Mutating a Nanobody Against the Phosphatase YidA

The target was the phosphatase YidA from Megamonas, or possibly one domain of it.

Target sequence: MSIKLFATDLDGTLLNKNGEISPANKQAIKEMAKEGIIPTIATGRMYEASRRFAEQLELDVPIITYNGALIKSVSGKVYFEGFLPPKIVSEIYDYCKEMKYYFQTYQDDKLYYEAYTDKTRGYEEGINIKGCAIGEKVYELVDRIPKILVITTSNEESDEVARLFNEKFSGQAHAAKSQFNYVEIMAPNISKASGLHHLAEKLGLGIDEVMAIGDANNDVPMLKVAGFSAVMGSAKDDVKACGDVVVGDCEHDGVAEAIYKYVLKKDI

Starting nanobody: QVQLQESGGGLVQAGGSLRLSCAASGNISRFRLLGWYRQAPGKEREFVAGIISDNTIYADSVKGRFTISRDNAKNTVYLQMNSLKPEDTAVYYCAARERGALDAYWGQGTQVTVSS

Computed backbone of the complex, before any changes:
């Protein structure tokens, strides 16, 4: 098996708790790239919140954003878009309103919500992005929606919200958690796995030539389909079962460990 | 296309041991995951132990007490369960997942009941 493309998640994987790429992770990615193995990003984040990391890594290929719903180059060229259908978006907004779920939505790589709250502040600070409070007009944003995010207060609440979404919208949308309080809602055929398939095809690669690394439930599809995969040590056991190996967590350079041990096959 | 059949479940006292077997109708050496999952009443199915490629992974709740193994010649996966607790009471399912697949093949399950 020969790995040609290396796809890493950002939050909880490549990025440490300060939201930065460690020197060790950056060095490992540079060494791998010099050997002709292409690095890329596969993230749930919006494009603008991801692009600066792609620049830091000097990536030559498109990055996978919005959990696979948008594949876009650092220079801004769009390679793939997979939007929720407008009718389904409208139904999701109505459901969130009925259930009194906080939600936020995205259009044209901009963040929108009904009102500014502690949840909006926490999200914006966490990924260094400013959104727009637009009141009830948020329910009118139904075109070109790559994902909807519901933010909760606990693991238990997020598990229940994701379960209820997957029941209600089976076949029309699907929900996956990206962290304890984030429920990511995408079109039913959109995942980090579909993103990897599209990118690999555009690069003339087979999925068996792709390595993936991640830590959360929204990473599971790419961990399963990639030719080889590593799971961060901080992940839940059921996520670890979806990869080939377990590495250190994001505070212990797990991405660098994965690259040196399994891509470059160097002693560390 | 692959059928999985679990056996070896039953009733056991706390602190006891059981060995589960999962017989496959085809060659198990080709699967990326060979694993055991369990489902307690009113709970979701959860991962117990797996052989993934050449590595073993255990859920934290069973680490040190359970051992997964395989016999490729017999196309069989085993789960040795020691120091059993009432919390281990569940239906245990064998799973096999091919490389590149999202979905697994599942057995019908075998009941394990641990009495105090």
């Amino acid at each position: 098996m020969s790995i040609k493309l290396f796809a890493t998640d950002l939050d909880g994987t490549l990025l440490n708790k300060n939201g930065e790429i460690s020197p060790a992770n950056k060095q490992a990615i540079k060494e791998m790239a010099k050997e002709g193995i292409i690095p890329t990003i596969a993230t749930g984040r919006m494009y603008e919140a991801s692009r600066r990391f792609a620049e830091q890594l000097e990536l030559d290929v498109p990055i996978i954003t919005y959990n696979g719903a948008l594949i876009k180059s650092v220079s801004g060229k769009v390679y793939f878009e997979g939007f929720l259908p407008p009718k389904i978006v409208s139904e999701i907004y109505d459901y969130c309103k009925e259930m009194k779920y906080y939600f936020q939505t995205y259009q044209d790589d901009k963040l929108y919500y009904e009102a500014y709250t502690d949840k909006t502040r926490g999200y914006e600070e966490g990924i260094n992005i400013k959104g727009c409070a637009i009141g009830e007009k948020v329910y009118e944003l139904v075109d070109r929606i790559p994902k909807i995010l519901v933010i909760t207060t606990s693991n238990e609440e997020s598990d229940e919200v994701a379960r209820l979404f997957n029941e209600k919208f089976s076949g029309q949308a699907h929900a996956a958690k990206s962290q304890f309080n984030y429920v990511e809602i995408m079109a039913p055929n959109i995942s980090k796995a579909s993103g990897l398939h599209h990118l690999a095809e555009k690069l003339g690669l087979g999925i068996d030539e792709v390595m993936a690394i991640g830590d959360a439930n929204n990473d599971v599809p790419m961990l399963k389909v990639a030719g080889f995969s590593a799971v961060m040590g901080s992940a839940k056991d059921d996520v670890k079962a979806c990869g080939d190996v377990v590495v250190g967590d994001c505070e212990h350079d797990g991405v660098a460990e994965a690259i040196y041990k399994y891509v470059l096959k160097k002693d560390i | 296309q692959v059928q999985l059949q679990e056996s070896g479940g039953g009733l056991v006292q706390a602190g006891g041991s059981l060995r589960l077997s999962c017989a496959a109708s085809g060659n198990i050496s080709r699967f990326r995951l060979l694993g055991w999952y369990r489902q307690a009443p009113g709970k979701e199915r959860e991962f117990v132990a797996g052989i993934i490629s050449d590595n073993t992974i255990y859920a934290d709740s069973v680490k040190g007490r359970f051992t997964i193994s395989r016999d490729n010649a017999k196309n069989t996966v085993y789960l040795q369960m020691n120091s059993l607790k009432p919390e281990d009471t569940a239906v245990y399912y064998c799973a096999a997942r091919e490389r590149g697949a999202l979905d697994a093949y599942w057995g019908q399950g075998t009941q394990v009941t641990v009495s105090s």

The site comprised helical residues, including Pro221, Lys224, Val225, Asp237, Asp238, Lys240 and Ala241, and loop residues, including Ala226, Gly227, Gly243 and Asp244. Numbering is sequential along each chain and follows no antibody scheme. All structures and effects on binding were computed, not measured. Every mutation was in the nanobody, and each mutant was made from the running best and compared with it.

(1) Tyr58Met/Ala59Lys changed CDR2, where Ala59 packed against the target's Asp237 and Tyr58 grazed it. Predicted affinity rose, and this mutant became the running best. Both new residues only brushed Asp237. A lysine near that carboxylate may have been electrostatically favorable, but no salt bridge appeared, and the contacts left the gain unexplained.

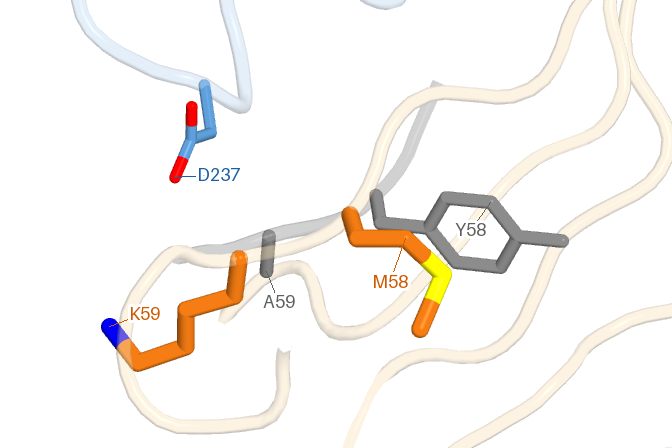
Tyr58Met/Ala59Lys beside the target's Asp237, with old side chains gray, new ones orange and target residues blue. These views use one predicted model apiece and draw its polar contacts as dashes; only those that persist from model to model count as bonds in the text.

(2) Leu33Trp/Ile52Lys replaced a CDR1 leucine that skimmed the target's Ala241 and a CDR2 isoleucine that packed against Ala241 and Asp244. The mutant scored far below the running best and could not be placed reliably on the target. The bulky indole may not have fitted, or lysine may have packed less well than isoleucine.

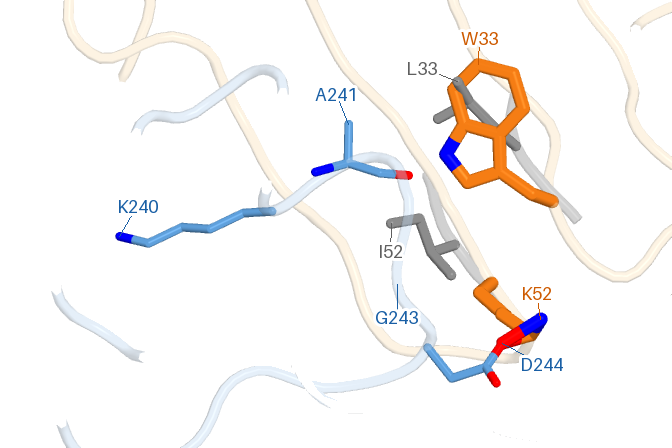
Leu33Trp/Ile52Lys with the target's Lys240, Ala241, Gly243 and Asp244.

(3) Arg32Tyr/Leu102Val altered CDR1 and CDR3. Arg32 formed a salt bridge with the target's Asp244 and hydrogen bonds to the backbone of Lys224, Ala226 and Gly227. Leu102 lay against Pro221, Lys224 and Val225, its backbone hydrogen-bonded to Lys224. Predicted affinity fell sharply, and no dependable complex emerged. Tyrosine lacks arginine's charge and array of donors, and valine has less reach than leucine, so either could have been responsible.

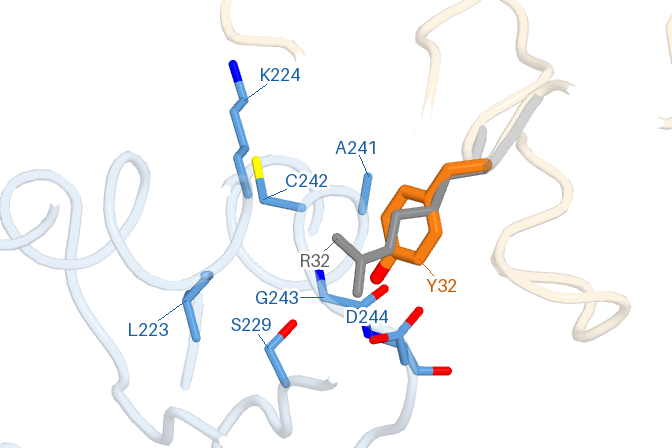
Arg32Tyr, laid onto the earlier design's pose, near the target's Lys224, Ser229 and Asp244.

(4) Gly100Asn/Ala104Ser changed CDR3, where Gly100 lightly touched the target's Lys224 and Val225 and Ala104 made no lasting contact. This was a better predicted binder and became the running best. Asn100 packed against Ile207 and Val225 and hydrogen-bonded to Asp208 and the Val225 backbone. Ser104 made no consistent contact, and the nanobody's Ile57 lost its packing on Lys240. The new amide offered a plausible explanation, although it was not tested alone.

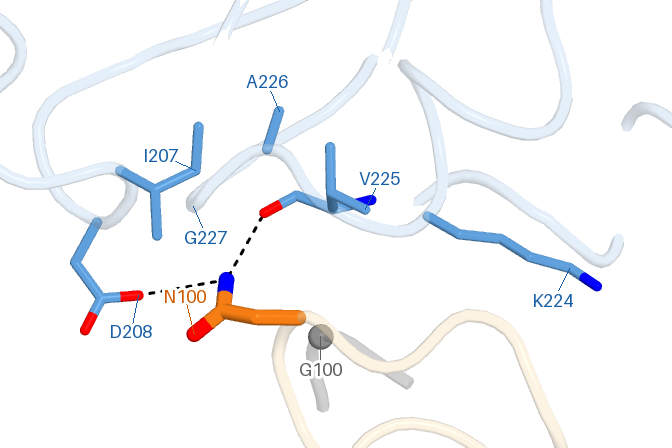
Gly100Asn among the target's Ile207, Asp208, Lys224 and Val225.

(5) Arg97Lys/Leu102Ala modified CDR3 on the Lys224 side of the site. Arg97 rested against that target lysine despite their like charges, and Leu102 covered Pro221, Lys224 and Val225. The mutant scored well below the running best, with an uncertain binding mode. Lysine retained the positive charge, while alanine probably gave up much of leucine's hydrophobic packing.

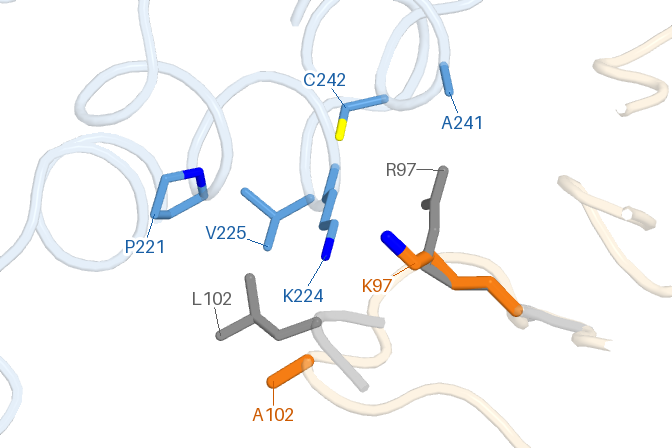
Arg97Lys/Leu102Ala, laid onto the earlier design's pose, by the target's Pro221, Lys224 and Val225.

(6) Arg32Gln/Ile52Trp replaced the arginine that bonded to the target's Asp244, Ser229 and the backbone of Lys224 and Ala226, along with the isoleucine on Ala241 and Asp244. It was a much poorer predicted binder and had no trustworthy orientation. Glutamine can donate hydrogen bonds but cannot form a salt bridge, and tryptophan may have crowded the surface.

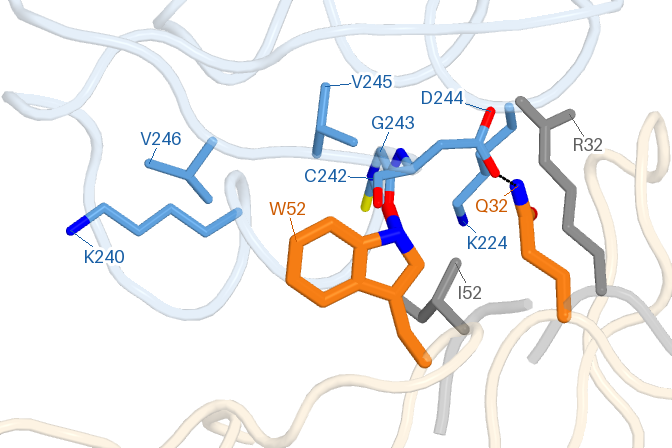
Arg32Gln/Ile52Trp near the target's Lys224, Lys240 and Asp244.

(7) Arg32His/Ala101Glu exchanged the same arginine and a CDR3 alanine that just reached the target's Lys224. Predicted affinity dropped steeply, and the nanobody's position became doubtful. Histidine, shorter and mostly neutral, probably could not reproduce arginine's bonds. Any attraction between the glutamate and Lys224 did not rescue the pair.

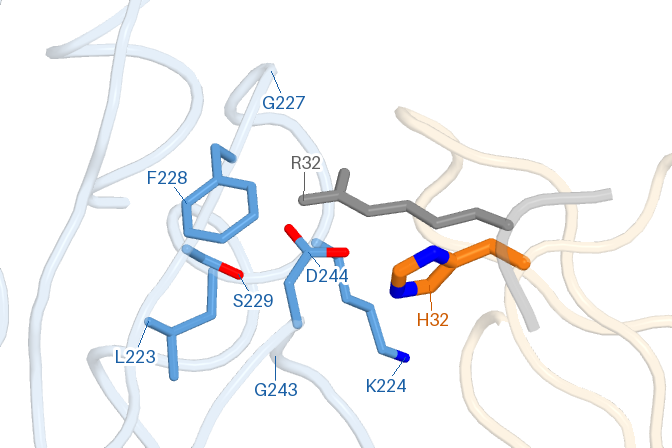
Arg32His with the target's Lys224, Ser229 and Asp244.

(8) Met58His/Ala101Trp changed residues that only grazed the target, at Asp237 and Lys224 respectively. The result scored far below the running best, without a credible complex. The slight original contacts did not explain the loss, although tryptophan may have been too large for the CDR3 loop.

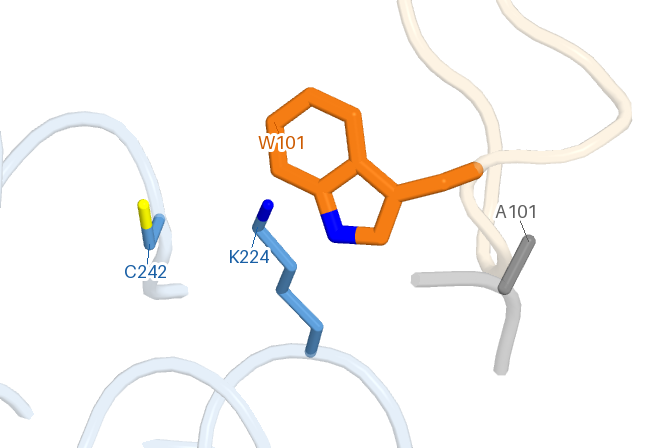
Ala101Trp beside the target's Lys224 and Cys242.

(9) Asn55Asp/Arg97Lys altered a CDR2 asparagine that hydrogen-bonded to the backbone of the target's Asp244, and the arginine beside Lys224. Predicted affinity fell heavily, and no reliable placement was found. Aspartate lacks the amide donor and would bring negative charge toward Asp244, while Lys97 would still face a like charge.

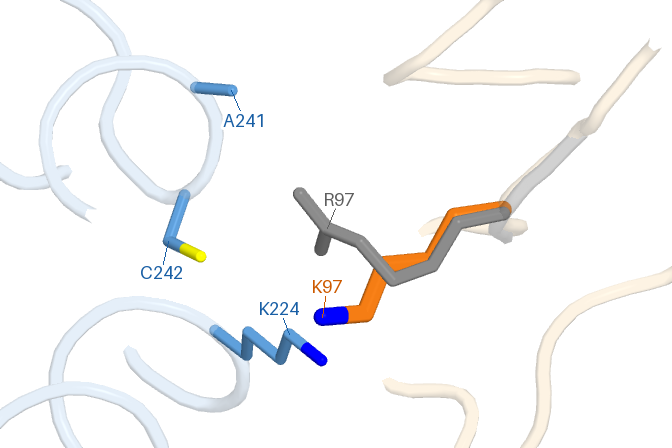
Arg97Lys, laid onto the earlier design's pose, near the target's Lys224, Ala241 and Cys242.

(10) Ile52Pro/Ala101Val replaced the isoleucine resting on the target's Ala241 and Asp244 and the alanine bordering Lys224. This was a far poorer predicted binder whose arrangement on the target remained unresolved. Proline may have distorted CDR2 and reduced its packing, or branched valine may have been awkward in CDR3.

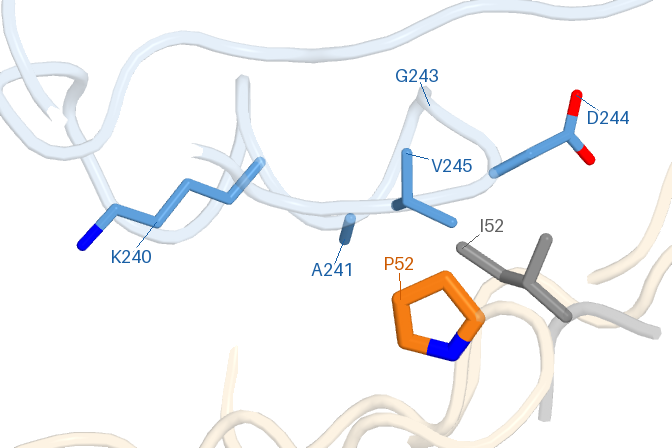
Ile52Pro by the target's Lys240, Ala241 and Asp244.

(11) Arg32Tyr/Leu102Lys replaced the arginine paired with the target's Asp244 and the leucine over Pro221, Lys224 and Val225. The mutant scored much lower than the running best and gave no convincing complex. Beyond losing arginine's charge, it put a cation on a largely nonpolar patch next to Lys224, probably an unfavorable setting.

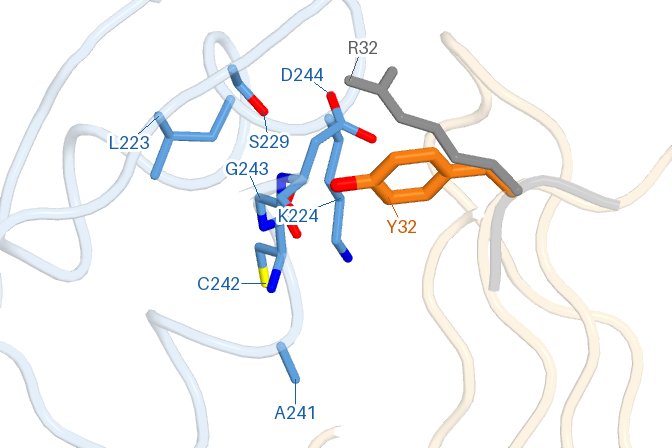
Arg32Tyr, laid onto the earlier design's pose, with the target's Lys224, Ser229 and Asp244.

(12) Arg32His/Leu102Gln changed those same partners of Asp244 and the Pro221–Val225 patch. Predicted affinity fell a long way, leaving the binding geometry uncertain. Glutamine is near leucine in size, so its polarity may have mattered, but histidine alone could also have accounted for the loss.

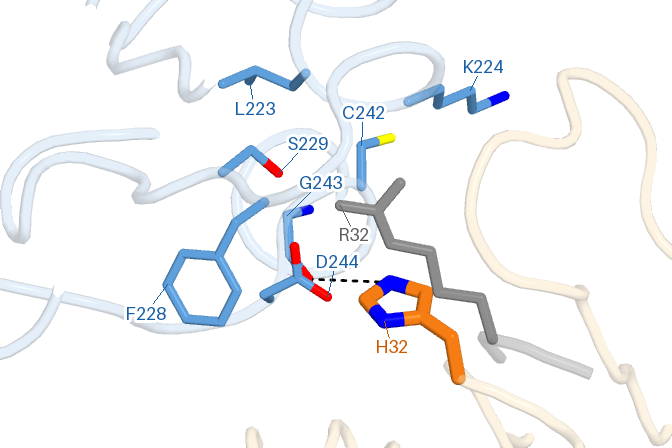
Arg32His near the target's Leu223, Lys224, Ser229 and Asp244.

(13) Leu33Ile/Asn100Ser altered the leucine at the edge of the target's Ala241 and the asparagine contacting Ile207, Asp208 and Val225. Modest as these changes looked, the mutant was a much poorer predicted binder and could not be positioned with confidence. Serine may have been too short to replace the amide, or isoleucine's branching may have disturbed CDR1.

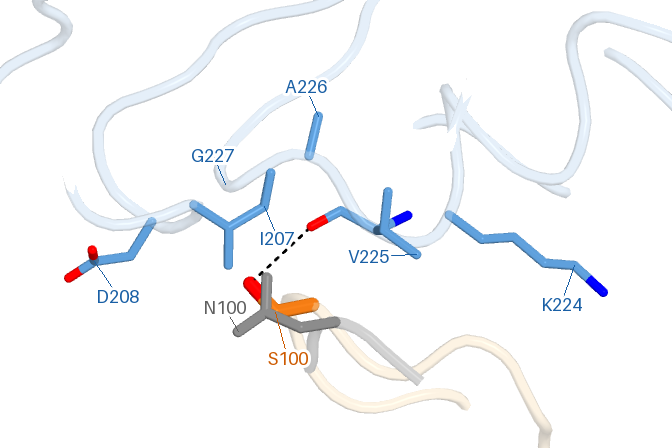
Asn100Ser with the target's Ile207, Asp208 and Val225.

(14) Ile57Leu/Arg97Asp changed a CDR2 isoleucine that now only brushed the target's Lys240 and Ala241, and the arginine against Lys224. The mutant scored above the running best and replaced it. Leu57 packed on Lys240 and Ala241, while Asp97 made only slight contact with Lys224. Closer packing and relief of charge repulsion may both have helped. The nanobody's Arg32 also shifted, losing its Asp244 salt bridge and Ala226 bond but packing on Cys242 and bonding to the backbone of Ala241 and Gly243. Asn100 lost its bond to Asp208.

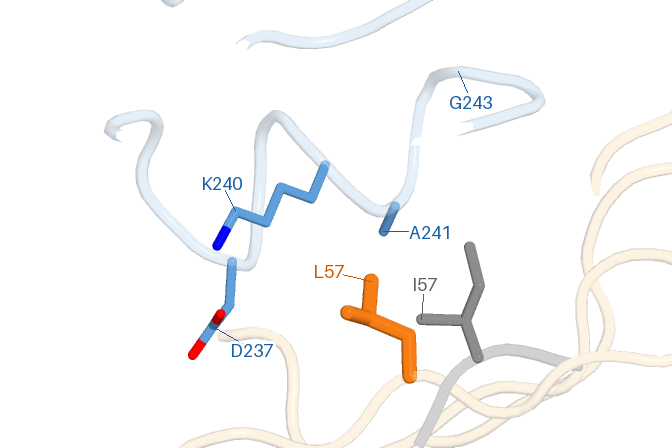
Ile57Leu beside the target's Asp237, Lys240 and Ala241.

(15) Arg32Lys/Leu102Ala replaced the arginine now engaging the target's Ala241, Cys242 and Gly243, and the leucine on Pro221 and Val225. Predicted affinity fell markedly. Lys32 formed a salt bridge with Asp244, packed on Gly243 and Asp244, and hydrogen-bonded to Ser229 and the backbone of Leu223 and Cys242. Ala102 kept the backbone bond to Lys224 but lost the packing. Elsewhere in the nanobody, Ser104 gained a bond to Lys224 and Asn100 lost one to the Ala226 backbone. The new polar contacts apparently could not make up for the loss of leucine's packing, arginine's bonding pattern, or both.

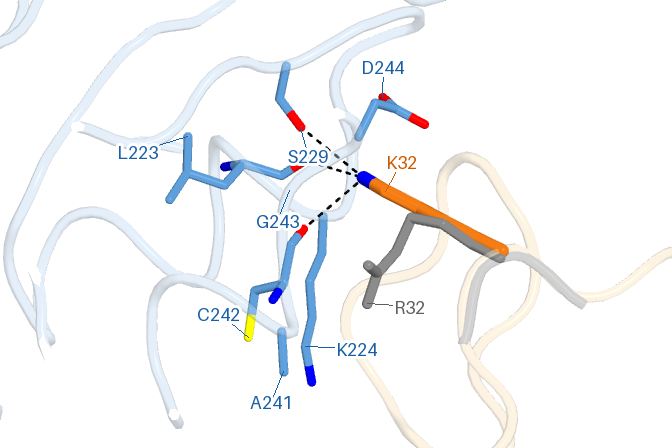
Arg32Lys among the target's Leu223, Ser229, Cys242 and Asp244.

(16) Arg32Met/Leu57Asn exchanged the arginine bonded to the target's Ala241 and Gly243 backbone and the leucine against Lys240 and Ala241. The mutant scored far below the running best, with no well-defined complex. Methionine has no side-chain donors, and asparagine was probably a weak substitute for nonpolar packing.

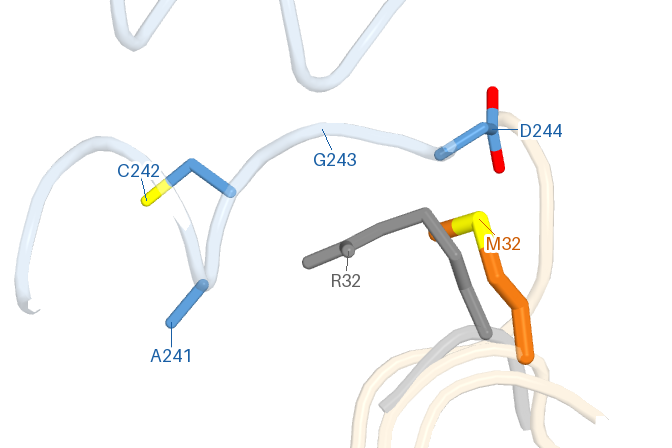
Arg32Met, laid onto the earlier design's pose, near the target's Ala241, Cys242, Gly243 and Asp244.

The best design overall was mutant 14, carrying Ile57Leu/Tyr58Met/Ala59Lys/Arg97Asp/Gly100Asn/Ala104Ser. It was a far better predicted binder than the starting nanobody, and its interface was modelled with confidence.

Final sequence: QVQLQESGGGLVQAGGSLRLSCAASGNISRFRLLGWYRQAPGKEREFVAGIISDNTLMKDSVKGRFTISRDNAKNTVYLQMNSLKPEDTAVYYCAADERNALDSYWGQGTQVTVSS

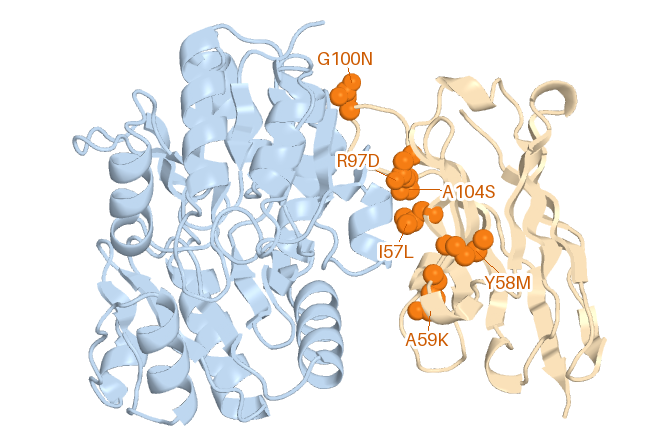
The whole final complex, with the target pale blue, the nanobody pale orange and side chains that differ from the start as orange spheres.

The predictions favored nonpolar packing on either side of the site, with the nanobody's Leu102 on the target's Pro221 and Val225, and its Phe47, Ile52 and Leu57 around Ala241. They also favored polar side chains able to reach exposed target backbone: Arg32 at Ala241 and Gly243, and Asn100 at Val225 and Ala226. Salt bridges joined the nanobody's Arg99 to Asp244 and its Glu44 to Arg163, though neither nanobody residue was mutated. Opposite Lys224, aspartate at position 97 appeared preferable to a cation.

Because mutations came in pairs, no single residue's contribution was established. With that caveat, the predictions argued against replacing Arg32 or Ile52, shrinking Leu102 or making it polar, shortening Asn100, and enlarging Ala101.